User: Which surface of this BACON domain-containing protein does the antibody Fv cover?

Target: MKTIDYKLKINPKLKLLLYVLIIGLASSCKKEVGSPKPLPTPFSAVVEGGGSSFPAAGGKLNIVISAGADGWWITSSQPDWLTITRMYGSGDFKLPVTIKANTTGQARVLTINVNPTFNLPPVTFNINQD

Starting design: VH: QVQLQESGPGLVKPSETLSLTCTVSGFSISDSAVHWVRQAPGKGLEWLGVINGEDFKYYNTPFTSRLTISVDTSKNQFSLKLSSVTAADTAVYYCARSYMGALDHWGQGTLVTVSS VL: EIVLTQSPDFQSVTPKEKVTITCRASQSVSVKLHWYQQKPDQSPKLLIKHATTLESGIPSRFSGSGSGTDFTLTINSLEAEDAATYYCQQSNNLPNTFGQGTKLEIK

Backbone model:
């Protein structure tokens, strides 16, 4: 029986994709892949004590950031309704935040984001204020 | 009273390092963010980078290999170094403080000319 | 990187008239957009922070509006002293970016 007489065409884009994947694996894995274990979560943040509601008079909260060696920065949907002394930082940090008084007579909502400098999802806190 | 003032040599030779100082007062140098911004003659504003305390620095992508921003808290000073300069680095250099991302206080700026 | 595109690049305006300057972001910056005025040989001066908040000491004829990608600076009754170049800047993302500027001149 004769062998099938054809040439296998290799897609150049597939070749490039395989090359990029091999480079990516070699670059990212060599330092940390001695034995398999779950990688630690490099980035998290929580409100100390878990609070998400504040009276109209306002109040203080602490955001406990666990970022290892990673950088982070803070944004808010309502920057004028709060104060922080530090917008940019790195590593583990307890960030004090002051929620200003609500003088509008109507309940309001704001978000606070802790944004990592790496390509990871931000952590978002929803704050309700009377 | 928040104040910032840039200082340094006005003339730098090509291939050398541009070195500037921003002297500040009226805010916590360890907490507030300071930005460096430049403006080539007749051109727009170009964001160079930000420093917040000693532990956070971020440089604009075109400058990551040449730019160093630092702080000396004992002197209330921020520093900028830009290595391997060319005529394209001729600009007025500003330092500015930010609060929640708004650049609310600016130095007067210092012109740096890169010329033989 | 977030690109901010201002319009117009240049405008010659009559005193007492209303002027609008736009800034369009290539992706959402929420309300983290700020407006600056720069007169010749001077440092930029913050006018409007966080899209709509007038900075202390800035005349009330200046106002800002917008969120997300489309922002407007308005001067409701132009004064001669308002002849300057105006820049928008976003702080939602790193790197921060500026618009290319809008130059206003008096007719």
């Amino acid at each position: 029986m004769k062998t099938i007489d054809y040439k296998l065409k290799i897609n150049p884009k597939l070749k490039l994709l395989l090359y990029v994947l091999i480079i990516g694996l070699a670059s990212s894995c060599k330092k940390e892949v001695g034995s398999p274990k779950p990688l630690p979560t490099p980035f998290s943040a929580v409100v100390e004590g878990g609070g998400s509601s504040f009276p109209a008079a306002g109040g203080k909260l602490n955001i406990v950031i666990s970022a290892g060696a990673d950088g982070w920065w803070i944004t808010s949907s309502q920057p004028d309704w709060l104060t922080i002394t530090r917008m940019y930082g790195s590593g583990d940090f307890k960030l004090p935040v002051t929620i200003k008084a609500n003088t509008t007579g109507q309940a309001r909502v704001l978000t606070i984001n802790v944004n990592p400098t790496f390509n990871l999802p931000p952590v978002t806190f929803n704050i309700n204020q009377d | 009273q928040v104040q910032l003032q840039e200082s340094g040599p006005g003339l730098v030779k090509p291939s050398e390092t541009l070195s500037l100082t921003c002297t500040v007062s009226g805010f916590s140098i360890s907490d507030s963010a300071v930005h460096w911004v430049r403006q080539a003659p007749g051109k727009g504003l170009e964001w160079l980078g930000v420093i917040n305390g000693e532990d956070f620095k971020y440089y604009n992508t075109p400058f990551t290999s040449r730019l160093t921003i630092s702080v000396d808290t004992s002197k209330n000073q921020f520093s900028l170094k830009l290595s391997s300069v060319t005529a394209a680095d001729t600009a007025v250099y500003y330092c500015a403080r930010s609060y929640m991302g708004a650049l609310d206080h600016w130095g007067q700026g210092t012109l740096v000319t890169v010329s033989s | 990187e977030i690109v901010l595109t201002q319009s117009p690049d240049f405008q010659s305006v009559t005193p007492k008239e209303k002027v609008t300057i736009t800034c369009r972001a290539s992706q959402s910056v929420s309300v983290k957009l700020h407006w600056y005025q720069q007169k010749p040989d001077q440092s930029p001066k913050l006018l409007i922070k966080h899209a709509t908040t007038l900075e202390s000491g800035i005349p009330s004829r200046f106002s800002g509006s917008g969120s997300g990608t489309d922002f407007t600076l308005t001067i409701n009754s132009l004064e001669a002293e308002d002849a300057a170049t105006y820049y928008c800047q976003q702080s939602n993302n790193l790197p921060n970016t500026f618009g290319q500027g809008t130059k206003l001149e008096i007719k």

Reply: It mainly covers the strands, loop and short helix from target Gly71 to Ser90, including aromatic Trp73 and Tyr88, nonpolar Pro79, Leu82 and Ile84, and charged Asp80 and Arg86. Every structure and binding outcome here is computed, not measured. Numbering runs sequentially along each chain, and residues without a heavy-chain or light-chain label are the target's.

User: Would swapping the starting design for the heavy-chain M100Y variant improve predicted binding?

Reply: No, it is a large predicted setback. Heavy-chain Met100, in CDR-H3, rests against target Pro79, Leu82 and Ile84. The tyrosine variant has no reliable pose, so a mismatch with this nonpolar patch is only an inference.

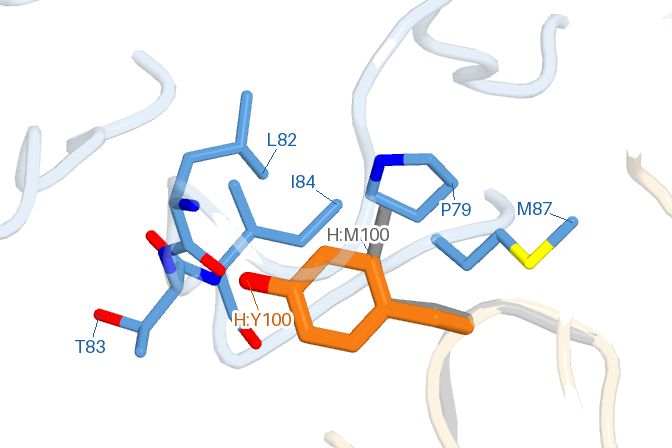
Heavy-chain M100Y is overlaid on the earlier pose, with the old side chain gray, the new one orange, and target residues including Pro79, Leu82 and Ile84 blue. Here and below, any dashes link polar atoms that lie close in one sampled model; only those that persist from model to model count as bonds in the text.

User: Up, down or flat: how does heavy-chain D31H affect predicted binding?

Reply: Down, sharply. Heavy-chain Asp31, in CDR-H1, only grazes target Thr85 and Arg86. Losing a negative charge near arginine may matter, but the variant cannot be placed confidently, and such slight contacts leave the size of the drop unexplained.

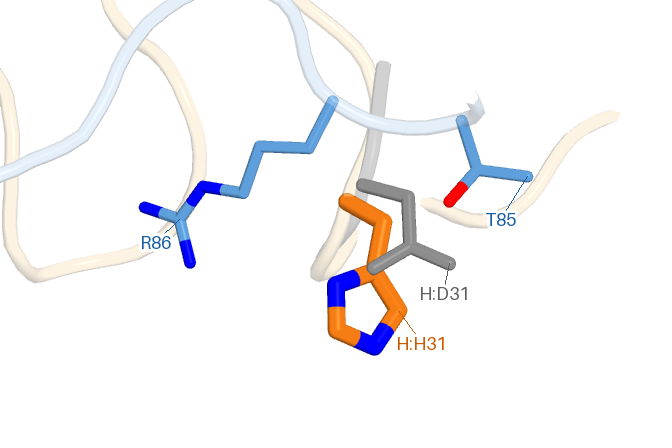
Heavy-chain D31H is overlaid on the earlier pose beside target Thr85 and Arg86.

User: Is light-chain L94R likely to harm binding?

Reply: Yes, it is predicted to be very harmful. Light-chain Leu94, in CDR-L3, lies against target Trp73 and Tyr88. A long, charged arginine probably suits those rings less than compact leucine, though no dependable pose shows how.

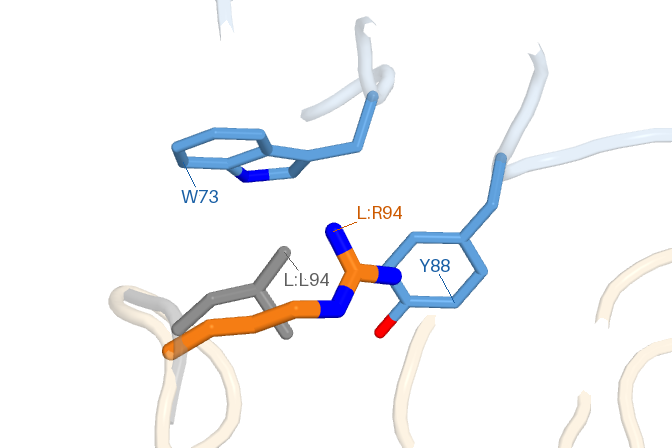
Light-chain L94R is overlaid on the earlier pose beside target Trp73 and Tyr88.

User: Is the heavy-chain M100F variant expected to hold onto the target as well as before?

Reply: Yes, about as well in the prediction. Phenylalanine keeps methionine's partners and also reaches target Ile74, Thr75, Ser76 and Met87. The pose shifts, bringing heavy-chain Tyr99 against Met87 and taking light-chain Val31 off Pro79. Since a ring is tolerated, tyrosine's problem may be its hydroxyl. The starting design remains the best design so far.

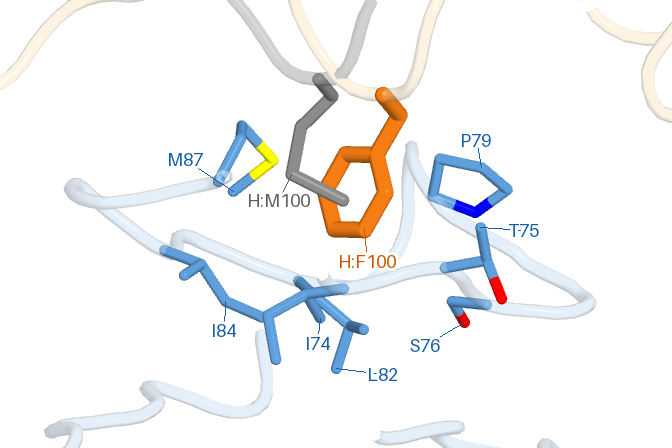
Heavy-chain M100F is shown with target Ile74, Pro79, Leu82, Ile84 and Met87.

User: Should light-chain L94Y count as a predicted gain of binding?

Reply: No, it loses much of its predicted binding. Leucine's packing against target Trp73 and Tyr88 gives way to an uncertain pose, perhaps because tyrosine is too bulky there.

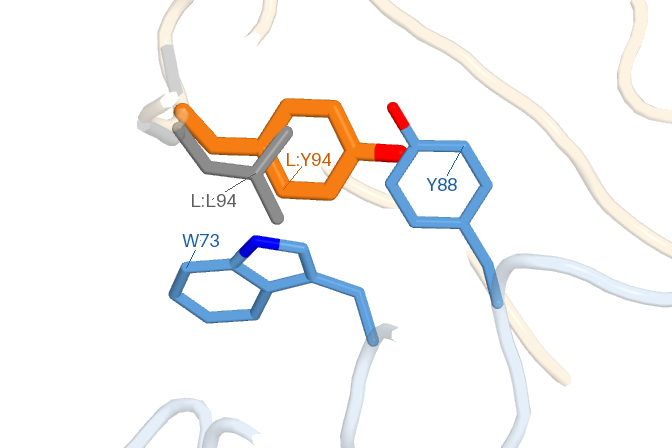
Light-chain L94Y is overlaid on the earlier pose near target Trp73 and Tyr88.

User: Characterise the effect of heavy-chain Y99V/light-chain N92Q.

Reply: Favourable: predicted binding improves, and both substitutions carry forward. In CDR-H3, heavy-chain Tyr99 hydrogen-bonds to the backbone of target Ile84, whereas valine makes no lasting contact. In CDR-L3, light-chain Gln92 keeps asparagine's backbone hydrogen bond to Trp73. These contacts do not explain the gain, and neither substitution can be credited alone.

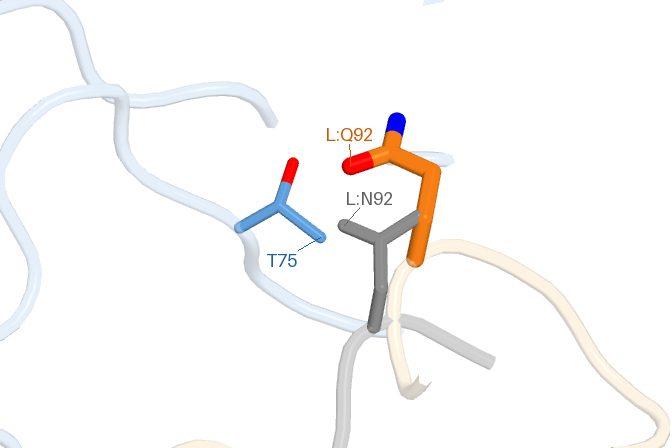
Light-chain N92Q is shown beside target Thr75.

User: Would adding heavy-chain F56W improve on the best design so far?

Reply: No, the prediction is a major setback. Heavy-chain Phe56, in CDR-H2, fits against target Gly71, Tyr88, Gly89 and Thr117. Glycines let a ring approach the backbone closely, and tryptophan may be too large for that fit, although its placement is uncertain.

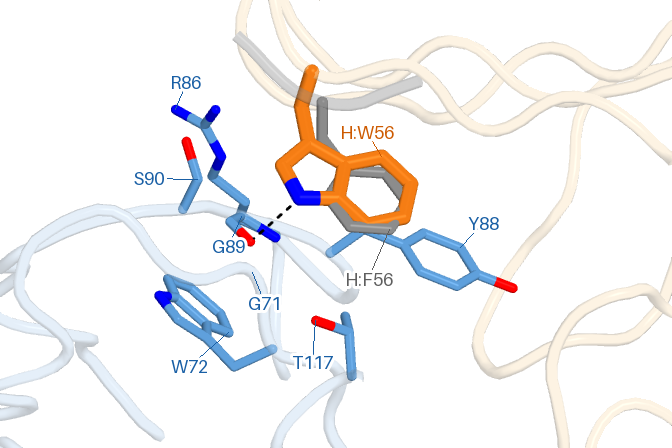
Heavy-chain F56W is shown with target Gly71, Tyr88, Gly89 and Thr117.

User: Does heavy-chain G101L send predicted binding up or down, or leave it flat?

Reply: Up, making this the best design so far. Heavy-chain Gly101, in CDR-H3, scarcely reaches target Met87, while leucine meets Trp73, Met87 and Tyr88, plausibly filling a hydrophobic gap. Heavy-chain Met100 also gains contact with Thr83 and Met87, although light-chain Lys32 loses its packing against Ser76 and light-chain Gln92 its bond to Trp73.

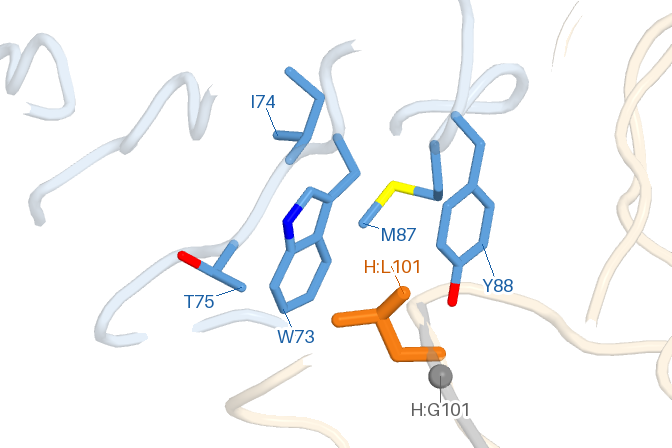
Heavy-chain G101L is shown with target Trp73, Met87 and Tyr88.

User: Is heavy-chain M100G likely to be harmful?

Reply: Yes, predicted binding falls steeply. Methionine spans target Pro79, Leu82, Thr83, Ile84 and Met87, while glycine only brushes Met87, presumably leaving the patch uncovered. Light-chain Gln92 regains its bond to Trp73, but light-chain His50 loses Asp80 and heavy-chain Phe56 loses Thr117.

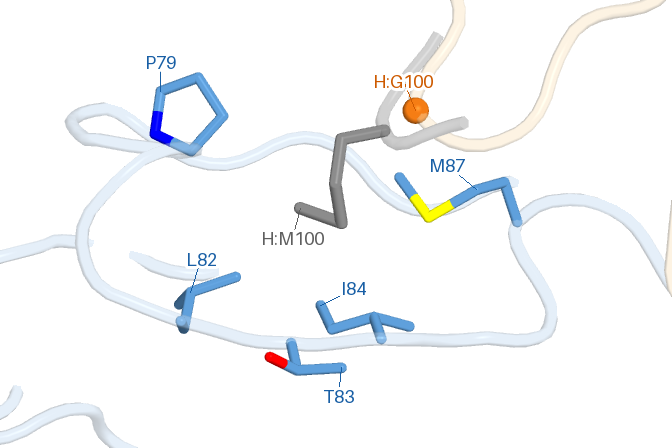
Heavy-chain M100G is shown with target Pro79, Leu82, Ile84 and Met87.

User: Does the heavy-chain S30W variant hold on as well in the model?

Reply: Yes, predicted binding is about the same, and the substitution is not kept. Heavy-chain Ser30, in CDR-H1, hardly contacts target Arg86, while tryptophan bonds to it through its backbone, which needs no ring. Salt bridging to Arg86 passes from heavy-chain Asp55 to heavy-chain Asp31 and heavy-chain Glu54, and CDR-H2 loses some contact with Tyr88 and Ser90. The gains and losses may cancel.

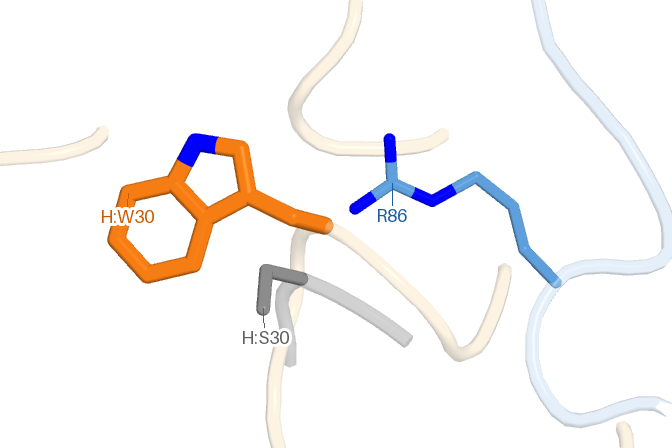
Heavy-chain S30W is shown beside target Arg86.

User: Is heavy-chain S30A/light-chain L94E a predicted gain-of-binding variant?

Reply: No, the predicted loss is large, and no trustworthy pose emerges. Serine only skims target Arg86, whereas leucine sits against Trp73 and Tyr88. Placing a charge by those rings is a plausible cause, but this trial does not separate the substitutions.

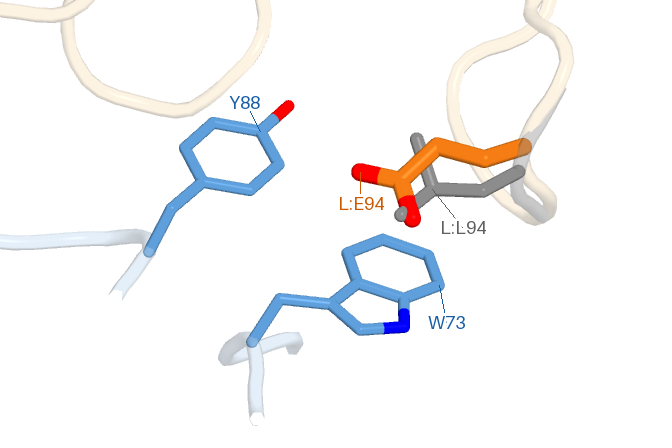
Light-chain L94E is overlaid on the earlier pose beside target Trp73 and Tyr88.

User: How would you characterise heavy-chain D55N/L101Y?

Reply: Unfavourable: predicted binding suffers greatly. In CDR-H2, heavy-chain Asn55 lacks aspartate's salt bridge to target Arg86 and backbone bond to Ser90. Heavy-chain Tyr101 keeps Met87 but leaves Trp73 and Tyr88 for Ile74, Thr75 and Pro79, bonding to the backbones of Ile74 and Ser76. Heavy-chain Asp31 picks up Arg86, while heavy-chain Met100 loses Leu82 and Thr83. Either substitution, or both, could be responsible.

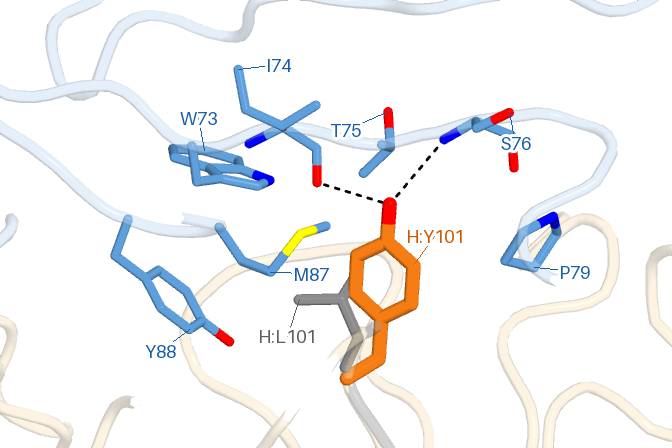
Heavy-chain L101Y is shown with target Trp73, Ile74, Ser76, Met87 and Tyr88.

User: Would swapping the best design so far for the light-chain K32N variant help?

Reply: Yes, it is a predicted improvement and carries forward. Light-chain Lys32, in CDR-L1, lies against target Thr75 and bonds to the Ser76 backbone, while asparagine only grazes these and Pro79. Light-chain Gln92 recovers its backbone bond to Trp73, so the shorter, neutral side chain may let neighbouring loops settle better.

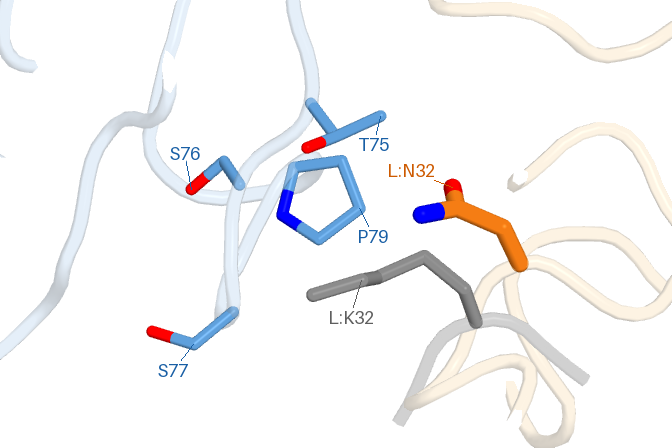
Light-chain K32N is shown with target Thr75, Ser76, Ser77 and Pro79.

User: Up, down or flat for heavy-chain A33G/L101E?

Reply: Predicted binding goes down. Glycine removes the methyl that heavy-chain Ala33, in CDR-H1, sets against target Tyr88. Glutamate keeps leucine's contacts with Met87 and Tyr88 and adds a hydrogen bond to the latter. However, heavy-chain Asn52 loses its bond to Tyr88, light-chain Leu94 its packing there, and light-chain Gln92 its bond to Trp73. Looser packing, a partly buried charge or both may be the cause.

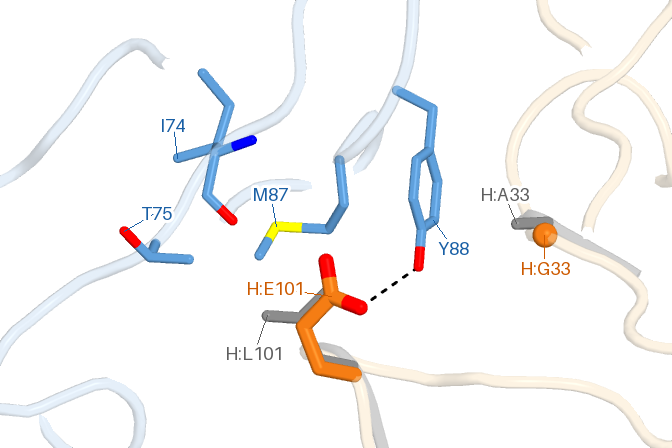
Heavy-chain A33G/L101E is shown with target Ile74, Thr75, Met87 and Tyr88.

User: Is heavy-chain M100E likely to harm binding?

Reply: Yes, harm is predicted. Glutamate only skims the surface that methionine covers, including target Pro79, Leu82, Ile84 and Met87. This largely nonpolar patch probably offers a carboxylate little in return for shedding water.

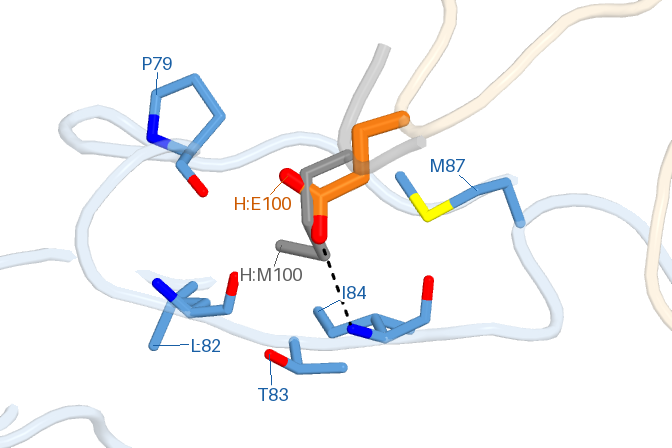
Heavy-chain M100E is shown with target Pro79, Leu82, Ile84 and Met87.

User: With light-chain L94Y, is the best design so far expected to hold on as well?

Reply: No, it is predicted to hold on far less well. Tyrosine keeps leucine's contacts with target Trp73 and Tyr88 and adds a hydrogen bond to Tyr88, but the pose shifts. Heavy-chain Val50 loses its packing against Tyr88, heavy-chain Asn52 its bond to that residue's backbone, and heavy-chain Phe56 its contact with Thr117. The larger ring seems to fit at the expense of CDR-H2.

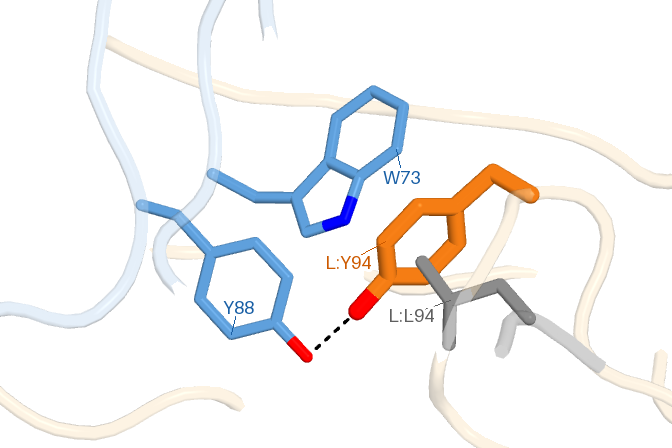
Light-chain L94Y is shown with target Trp73 and Tyr88.

User: Which design ranks best overall?

Reply: The one with heavy-chain Y99V/G101L and light-chain K32N/N92Q. Its predicted binding is far better than the starting design's, and its interface is modelled with confidence.

Final design: VH: QVQLQESGPGLVKPSETLSLTCTVSGFSISDSAVHWVRQAPGKGLEWLGVINGEDFKYYNTPFTSRLTISVDTSKNQFSLKLSSVTAADTAVYYCARSVMLALDHWGQGTLVTVSS VL: EIVLTQSPDFQSVTPKEKVTITCRASQSVSVNLHWYQQKPDQSPKLLIKHATTLESGIPSRFSGSGSGTDFTLTINSLEAEDAATYYCQQSQNLPNTFGQGTKLEIK

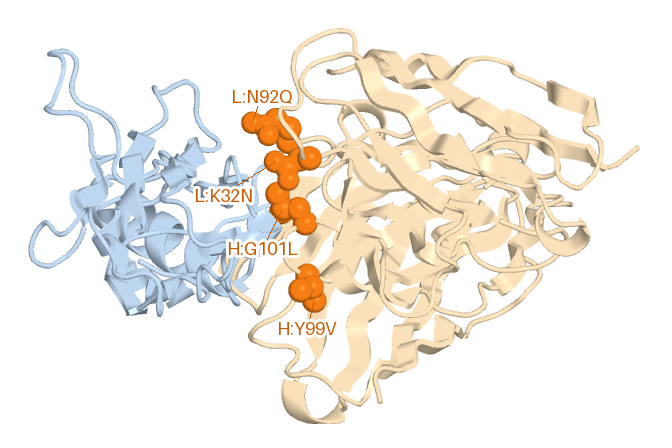
The whole final complex shows the target in pale blue, the binder in pale orange, and side chains that differ from the start as orange spheres.

User: What does this target want from a binder?

Reply: The predictions favour well-fitted hydrophobic side chains on two adjoining patches. Around target Tyr88, they favour heavy-chain Phe56, heavy-chain Leu101 and light-chain Leu94, which also meets Trp73. Over Pro79, Leu82 and Ile84, they favour methionine or phenylalanine at heavy-chain position 100.

At the edges, they prefer asparagine to lysine at light-chain position 32 and aspartate to histidine at heavy-chain position 31. The best design also has heavy-chain Ala33 against Tyr88, heavy-chain Asp55 paired with Arg86, heavy-chain Val99 and light-chain Gln92, though none of these positions is varied alone.

The predictions argue against glycine, glutamate or tyrosine at heavy-chain position 100, tryptophan at heavy-chain position 56, and charge or tyrosine at light-chain position 94. They also caution against adding contacts at the cost of the existing fit around Tyr88.